Side-chain changes at a nanobody interface with a DUF2835 protein

The binding site on the DUF2835 domain-containing protein from a Gammaproteobacteria bacterium posed a mixed chemical problem. Acidic and basic side chains lay among aliphatic ones, largely on strands, so a binder had to cover nonpolar surface without leaving buried polar groups unpaired.

Target sequence: MANKTYIFALDIDAEAYRRLYAGQVKDVLARATNGQNVRFPASALRCFVSHDGVQGVFEIEVSDDNRLLELRRKNHL

Starting nanobody (VHH) sequence: EVQLVESGGGVVQPGGSLRLSCAASGSIFSKSHLAWYRQAPGKQRELVALITTRGSIFSADSVKGRFTISRVNAKDTVYLQMNSLRPEDTALYYCYMELADYITPNDYWGQGTLVTVSS

Here is the predicted structure of the unmutated complex.
């Protein structure tokens, strides 16, 4: 059983993040550096929010059955 | 309704340069993140460079210092300046555009332009 990791960039402005936080959009879809789409709960971004929204290069770790294990910010954009 | 048309690919010697262009149709370019991906035969597609609506840039480590992504919203066009080309840069290069609203599925791919780096 091997975990999978994906890397993607986000540049979500404050207005877009407020919609995500308010629950109007449940999931974020990001295009990873390997070309695959990664879907994860918007709530996972809460600890990365700033006054400008959410910016950065992120790494997401999922189980072999695609359960979210961890989301990390590697760099700011 | 939305189309992405790449151009600028070709055959070049190692150390050479090429400039790729991607022109978008439709009215959503300025509200979109733009990127270039590439895929070599037998390899997984990989991000080369991305530029956001706010102008933030992320590039793959393998191309940093050699490739530069830019966009001109007035022309609905994104560019990839490719310098110091190497044989391992040989690939089909795809323009990619997604709306910066994070609503699935609002993304678009071009058909690709071939870059061949060989002596």
């Amino acid at each position: 059983m091997a975990n999978k990791t994906y890397i993607f960039a986000l540049d979500i402005d404050a207005e877009a993040y407020r919609r995500l936080y308010a629950g109007q959009v449940k999931d974020v879809l990001a295009r990873a550096t390997n070309g695959q789409n990664v879907r994860f709960p918007a709530s996972a971004l809460r600890c990365f929010v700033s006054h400008d929204g959410v910016q950065g290069v992120f790494e997401i770790e999922v189980s072999d059955d695609n359960r979210l294990l961890e989301l990390r910010r590697k760099n700011h954009l | 309704e939305v189309q992405l048309v790449e151009s600028g690919g070709g055959v070049v010697q190692p150390g050479g340069s090429l400039r790729l262009s991607c022109a978008a149709s439709g009215s959503i370019f300025s509200k979109s993140h733009l990127a270039w991906y590439r895929q070599a035969p037998g390899k997984q597609r990989e991000l080369v460079a991305l530029i956001t609506t706010r102008g933030s840039i992320f590039s793959a480590d393998s191309v940093k210092g050699r490739f530069t992504i830019s966009r001109v919203n007035a022309k609905d066009t994104v560019y990839l300046q490719m310098n110091s080309l190497r044989p391992e840069d040989t690939a089909l290069y795809y323009c990619y555009m997604e709306l910066a609203d994070y609503i699935t599925p609002n993304d678009y791919w071009g058909q690709g332009t071939l870059v061949t780096v060989s002596s």

The structures and binding effects described here, however plausible, were computed rather than measured. Numbering is sequential along each chain, and residues belong to the binder unless marked as the target's. Each step altered the current lead, initially the starting nanobody.

Step 1. The S56→N/F58→L variant was predicted to underperform the current lead in binding. In CDR2, position 56 exchanged packing against target L77 for a hydrogen bond to target Q55, while L58 kept contact with target V57 and reached target L77. The binder shifted and framework Y37 lost several contacts, which may have outweighed the gains.

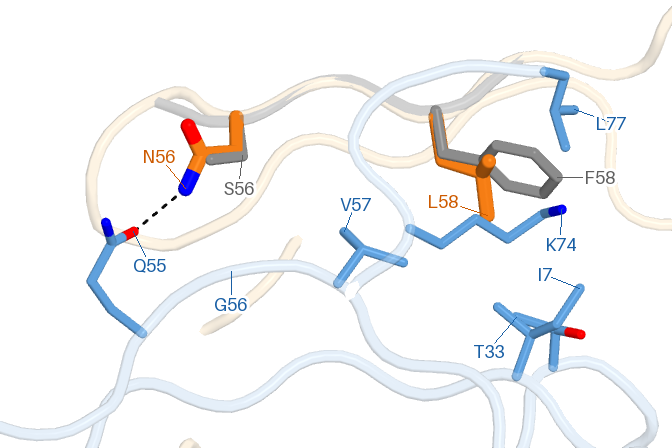
F58→L/S56→N near target Q55, V57 and L77, with the old binder laid onto the new pose, old side chains gray, new ones orange and target residues blue. Each close-up shows one of several predicted models, with close polar atoms joined by dashes; only those that persist from model to model count as bonds in the text.

Step 2. With the current lead as the baseline, E98→D/D107→L sharply lowered predicted affinity. The salt bridge to target R31 moved within CDR3 from position 107 to 98, leaving L107 only packing against that arginine. The binder moved, and Y37 and W109 lost their packing there, suggesting that the relocated charge was a poor substitute.

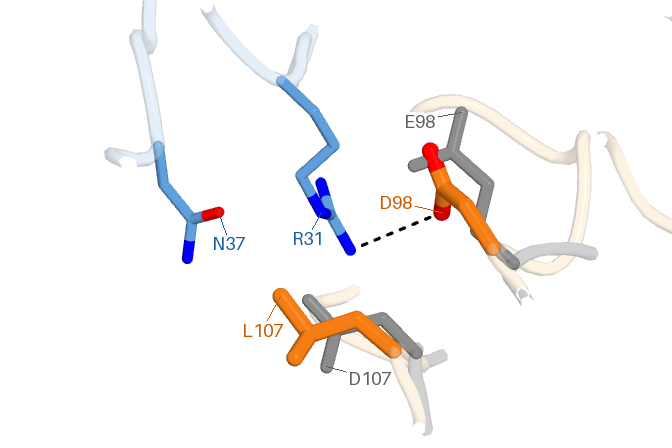
D107→L/E98→D beside target R31 and N37.

Step 3. The T52→R/Y102→I/T104→V/D107→Y variant was predicted to associate far less readily than the current lead. T52 had hydrogen-bonded to target D11, Y102 in CDR3 to that residue's backbone, and D107 had paired with target R31. Disturbing all three plausibly explained the result, but the variant could not be placed reliably.

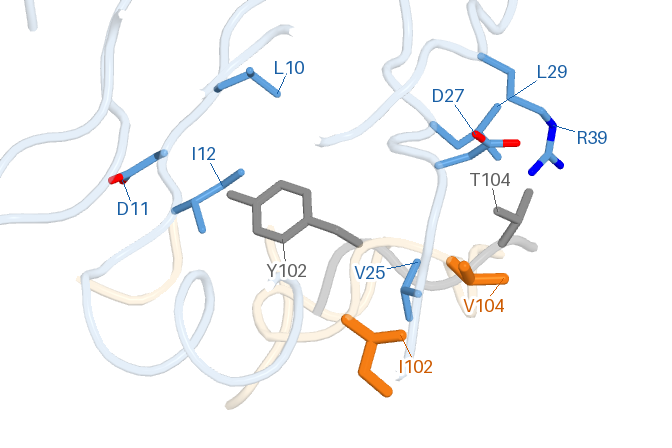
Y102→I/T104→V with target D11, I12 and L29.

Step 4. The model suggested that L50→P/S56→N/Y96→S/Y102→F severely hindered recognition of the target. The replaced tyrosines, Y96 and Y102, had hydrogen-bonded to target R31 and the target D11 backbone, respectively. Proline may also have distorted the start of CDR2, although no dependable complex emerged to distinguish these explanations.

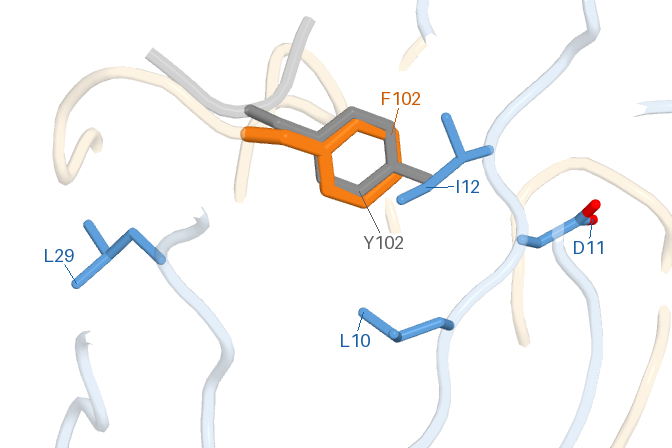
Y102→F near target L10, D11, I12 and L29.

Step 5. With T52→Y/R54→Y/F58→W/Y102→S in place, predicted binding fell steeply. Bulky rings replaced the CDR2 residues that had offered target D11 a hydrogen bond and a salt bridge, while serine lacked the ring that had rested on target I12. The new arrangement was uncertain, and no single change could be blamed.

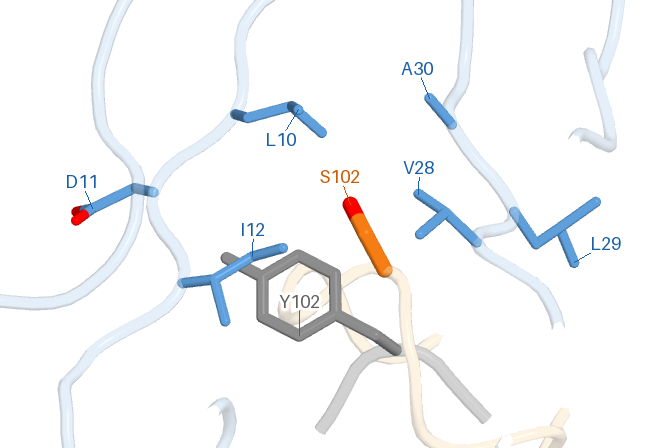
Y102→S with target D11, I12 and L29.

Step 6. According to the model, S56→E/P105→V likely enhanced binding. E56 left target L77 to lie against target Q55 and N75 and hydrogen-bond to the target G56 backbone. In CDR3, V105 covered target L29 and R31, where proline had made no lasting contact, presumably because valine suited the leucine and the arginine's aliphatic stem.

The binder also shifted, bringing H33 of CDR1 onto target A9 and L10. Either change could have supplied the benefit, and both were carried forward in the current lead.

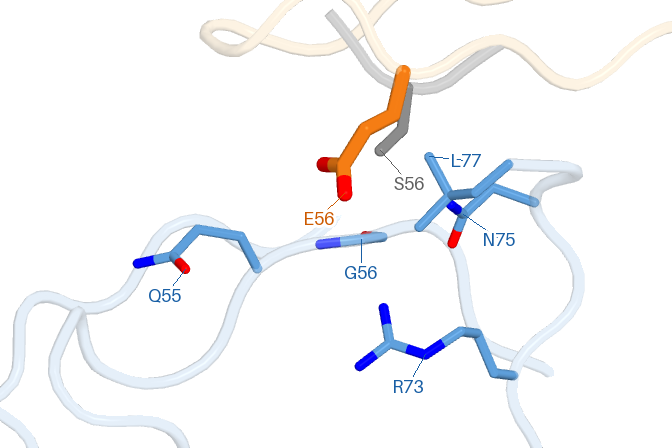
S56→E near target Q55, G56, N75 and L77, with the old binder laid onto the new pose.

Step 7. The H33→Y/F58→L/D101→Q/Y102→L variant fell far short of the current lead in predicted binding. Y102 had by now settled against target I12, A16 and L20, with a main-chain hydrogen bond to target L29. Leucine may have fitted that patch poorly, or Y33 crowded target A9, but the variant's placement remained unresolved.

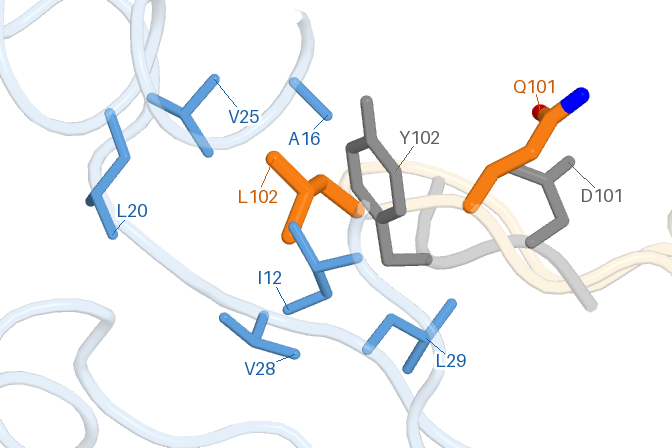
Y102→L/D101→Q with target I12, A16, L20 and L29.

Step 8. Relative to the current lead, H33→W/T53→N/E56→D/Y102→F greatly reduced computed affinity. The changes enlarged the residue facing target A9, altered the hydrogen-bond partners of target D11 and G56, and removed the Y102 hydroxyl. Without a trustworthy structure, their contributions could not be assessed.

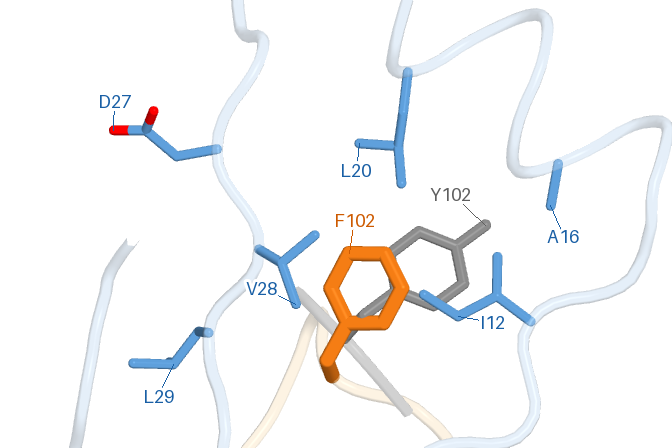
Y102→F near target I12, A16 and L20, with the variant laid onto the earlier design's pose.

Step 9. The T53→K/R54→L/Y102→R/I103→V variant was expected to associate much less readily than the current lead. T53 and R54 had held target D11 through a hydrogen bond and a salt bridge. Lysine apparently did not compensate, and R102 put a charge where tyrosine had met nonpolar surface, though the new contacts could not be established.

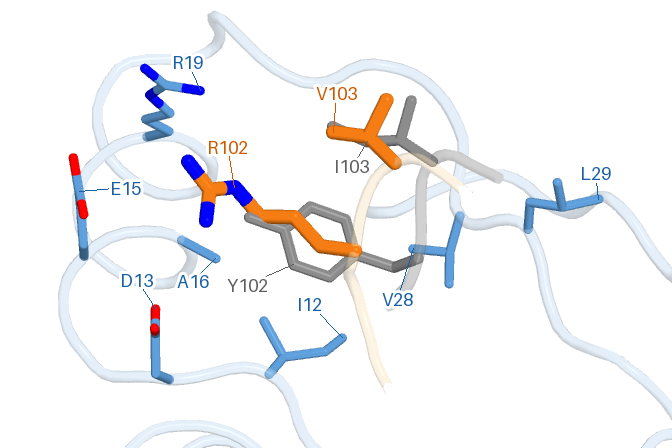
Y102→R/I103→V with target I12, A16, R19 and L29.

Step 10. Modelling indicated that T53→S/E56→F/I57→V/T104→L hindered recognition. S53 lost threonine's hold on target D11 despite retaining a hydroxyl. F56 lay against target D11 and Q55, but its ring could not replace the hydrogen bond to target G56. These polar losses may have mattered, as may a shift that drew H33 off target A9 and L10.

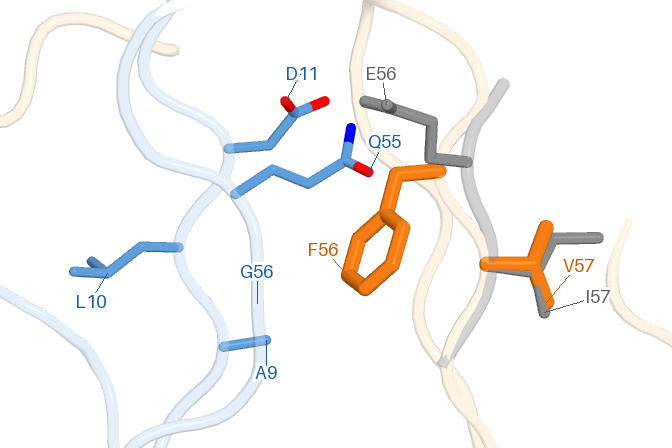
E56→F/I57→V near target D11, Q55 and G56, with the old binder laid onto the new pose.

Step 11. With F58→T/D107→I in place, modelled binding fell. F58 had spanned target I7, V57 and K74, whereas threonine retained only the valine contact. I107 still touched target R31 but could not pair with its charge, a likely cost that echoed step 2.

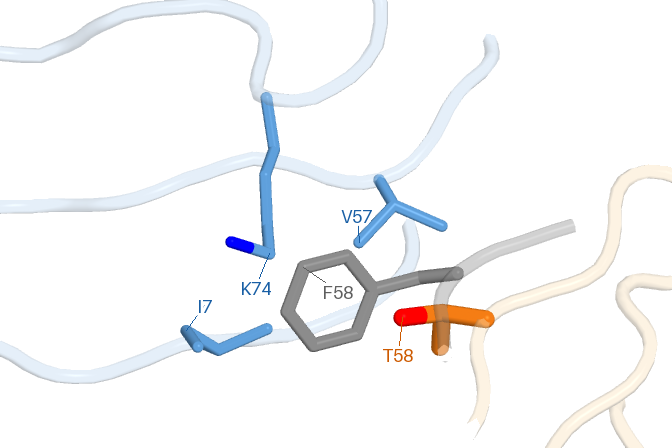
F58→T beside target I7, V57 and K74.

Step 12. By the model's account, L50→I/E98→Q/D101→T/Y102→F likely diminished binding by a wide margin. Position 50 moved from target A9 to target V57, and T53 lost its packing against target D11. F102, however, preserved tyrosine's nonpolar contacts and main-chain hydrogen bond. These modest differences did not explain so large a decline.

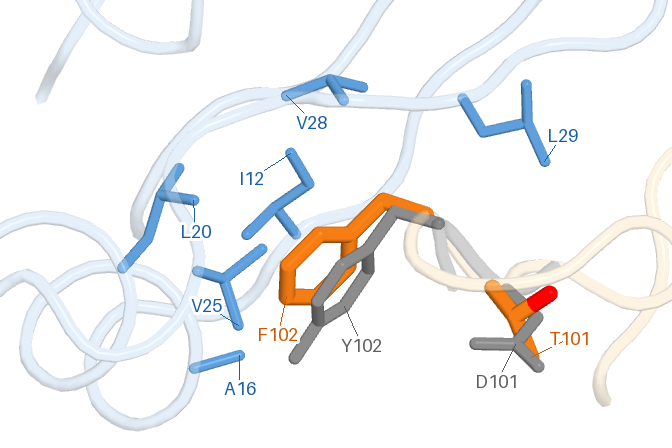
Y102→F/D101→T with target I12, A16, L20 and L29.

Step 13. The R54→E/F58→P/Y96→F/D107→E variant greatly underperformed the current lead in computed binding. E54 reversed the charge that had paired with target D11, probably causing repulsion. Proline removed the ring lying on target V57, and E107 lengthened the partner of target R31. No reliable binding geometry was obtained.

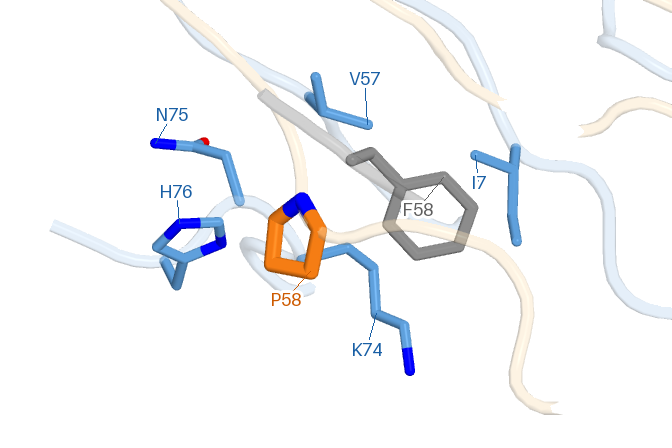
F58→P near target I7, V57 and K74, with the variant laid onto the earlier design's pose.

Step 14. Against the current lead, F58→L/E98→L/D101→N/T104→S raised predicted affinity. L98 packed against target R31, which glutamate had only grazed, suggesting that nonpolar cover suited an arginine already paired with D107. Y102 gained a hydrogen bond to the target A16 backbone, while N101 and S104 stayed at the fringe of target L29.

L58 made only faint contacts, and packing by H33, L50 and E56 thinned. No change was tested alone, and all four were carried forward in the current lead.

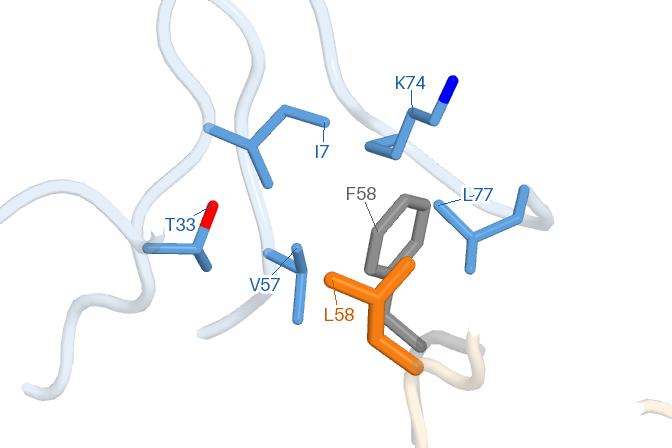
F58→L with target I7, T33, V57 and K74.

Step 15. The L34→M/E56→D/I103→L/N106→I variant was predicted to associate about as readily as the current lead. Positions 34 and 106 made no persistent contact, and either acid at 56 merely brushed target G56. L103 reached target V25, perhaps offsetting the loss of the Y102 bond to target A16. The changes were not kept.

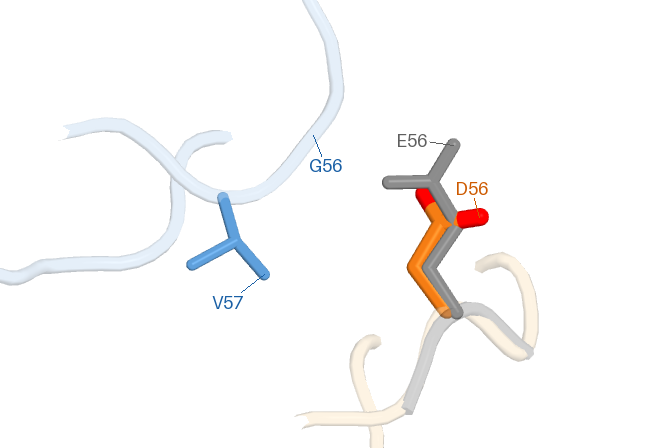
E56→D beside target G56 and V57.

Step 16. The model suggested that T52→I/E56→T/Y96→W/V105→E strongly hindered recognition. I52 gained packing against target A9 and G56, while positions 56 and 96 remained marginal. E105 hydrogen-bonded to target N37 but gave up valine's contact with target R31. Y102 also left target A16 and L20 for target L10 and D11, so lost nonpolar cover may have outweighed the new bonds.

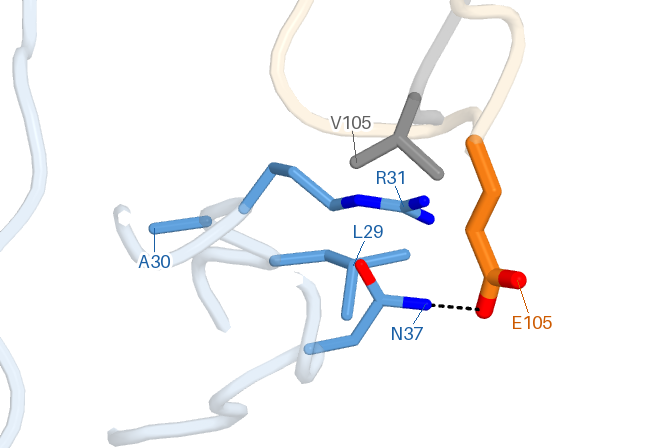
V105→E with target L29, R31 and N37.

Step 17. With I28→T/I103→L in place, predicted binding stayed about level. Neither residue at CDR1 position 28 engaged the target steadily, and both isomers at 103 only skimmed target L29, consistent with peripheral roles. Y37 gained packing against target T33, but the current lead was retained.

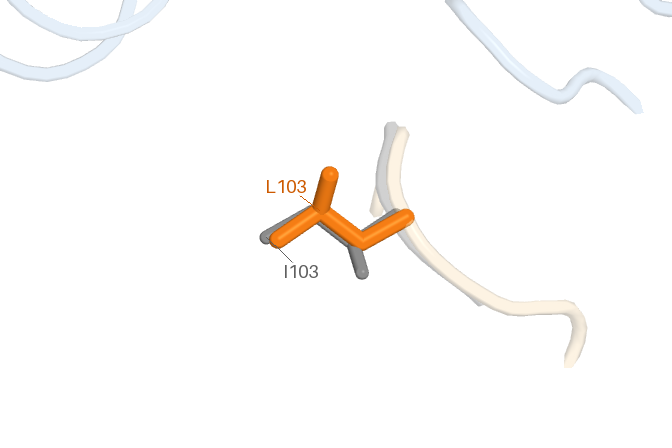
I103→L, with no target residue close enough to be drawn.

Step 18. According to the model, H33→N/Y96→F/L98→I/Y102→H likely weakened binding severely. H33 had rested on target A9, L98 on target R31, and Y102 on target I12, A16 and L20. The smaller, more polar histidine may have covered that last patch poorly, but the complex was too uncertain to confirm this.

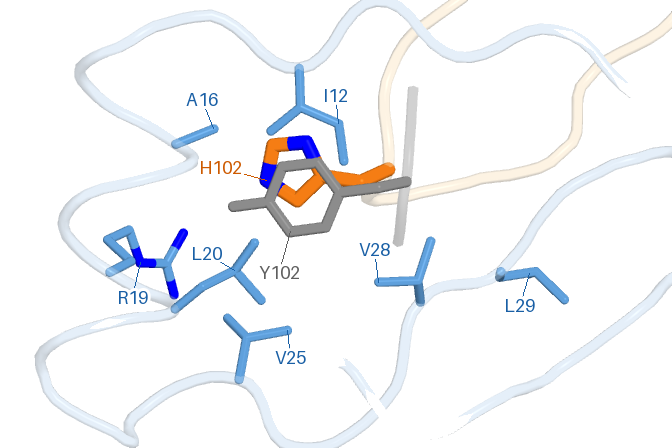
Y102→H with target I12, A16, L20 and L29.

The best design came from step 14 and carried S56→E/F58→L/E98→L/D101→N/T104→S/P105→V. It was predicted to bind far better than the starting nanobody, and its interface was modelled with confidence.

Final sequence: EVQLVESGGGVVQPGGSLRLSCAASGSIFSKSHLAWYRQAPGKQRELVALITTRGEILSADSVKGRFTISRVNAKDTVYLQMNSLRPEDTALYYCYMLLANYISVNDYWGQGTLVTVSS

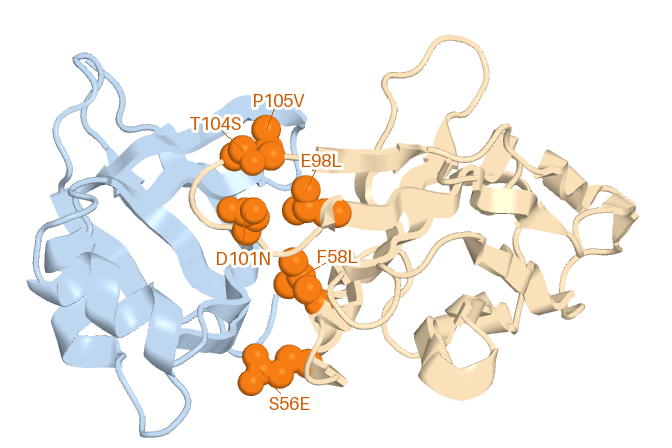
The whole final complex, with the target pale blue, the binder pale orange and side chains that differ from the start as orange spheres.

Overall, the predictions favored complementary partners for two target charges. Target D11 was met by a hydrogen-bonding threonine at 53 and a basic arginine at 54. Target R31 was met by aspartate at 107 and flanked by aliphatic L98 and V105, the latter also covering target L29. At the nonpolar patch of target I12, A16 and L20, the favored residue was tyrosine at 102, which combined packing with hydrogen bonds to the target backbone. H33 against target A9, and framework Y37 and L47 at target T33, completed the interface.

The predictions disfavored variants that removed or reversed the charge at 54, replaced D107, put an acid at 105, or substituted H33, T53 or Y102, even conservatively. Because these changes always came with others, each preference remained an inference. Peripheral positions 28, 34, 103 and 106 accepted some substitution without a predicted gain or loss.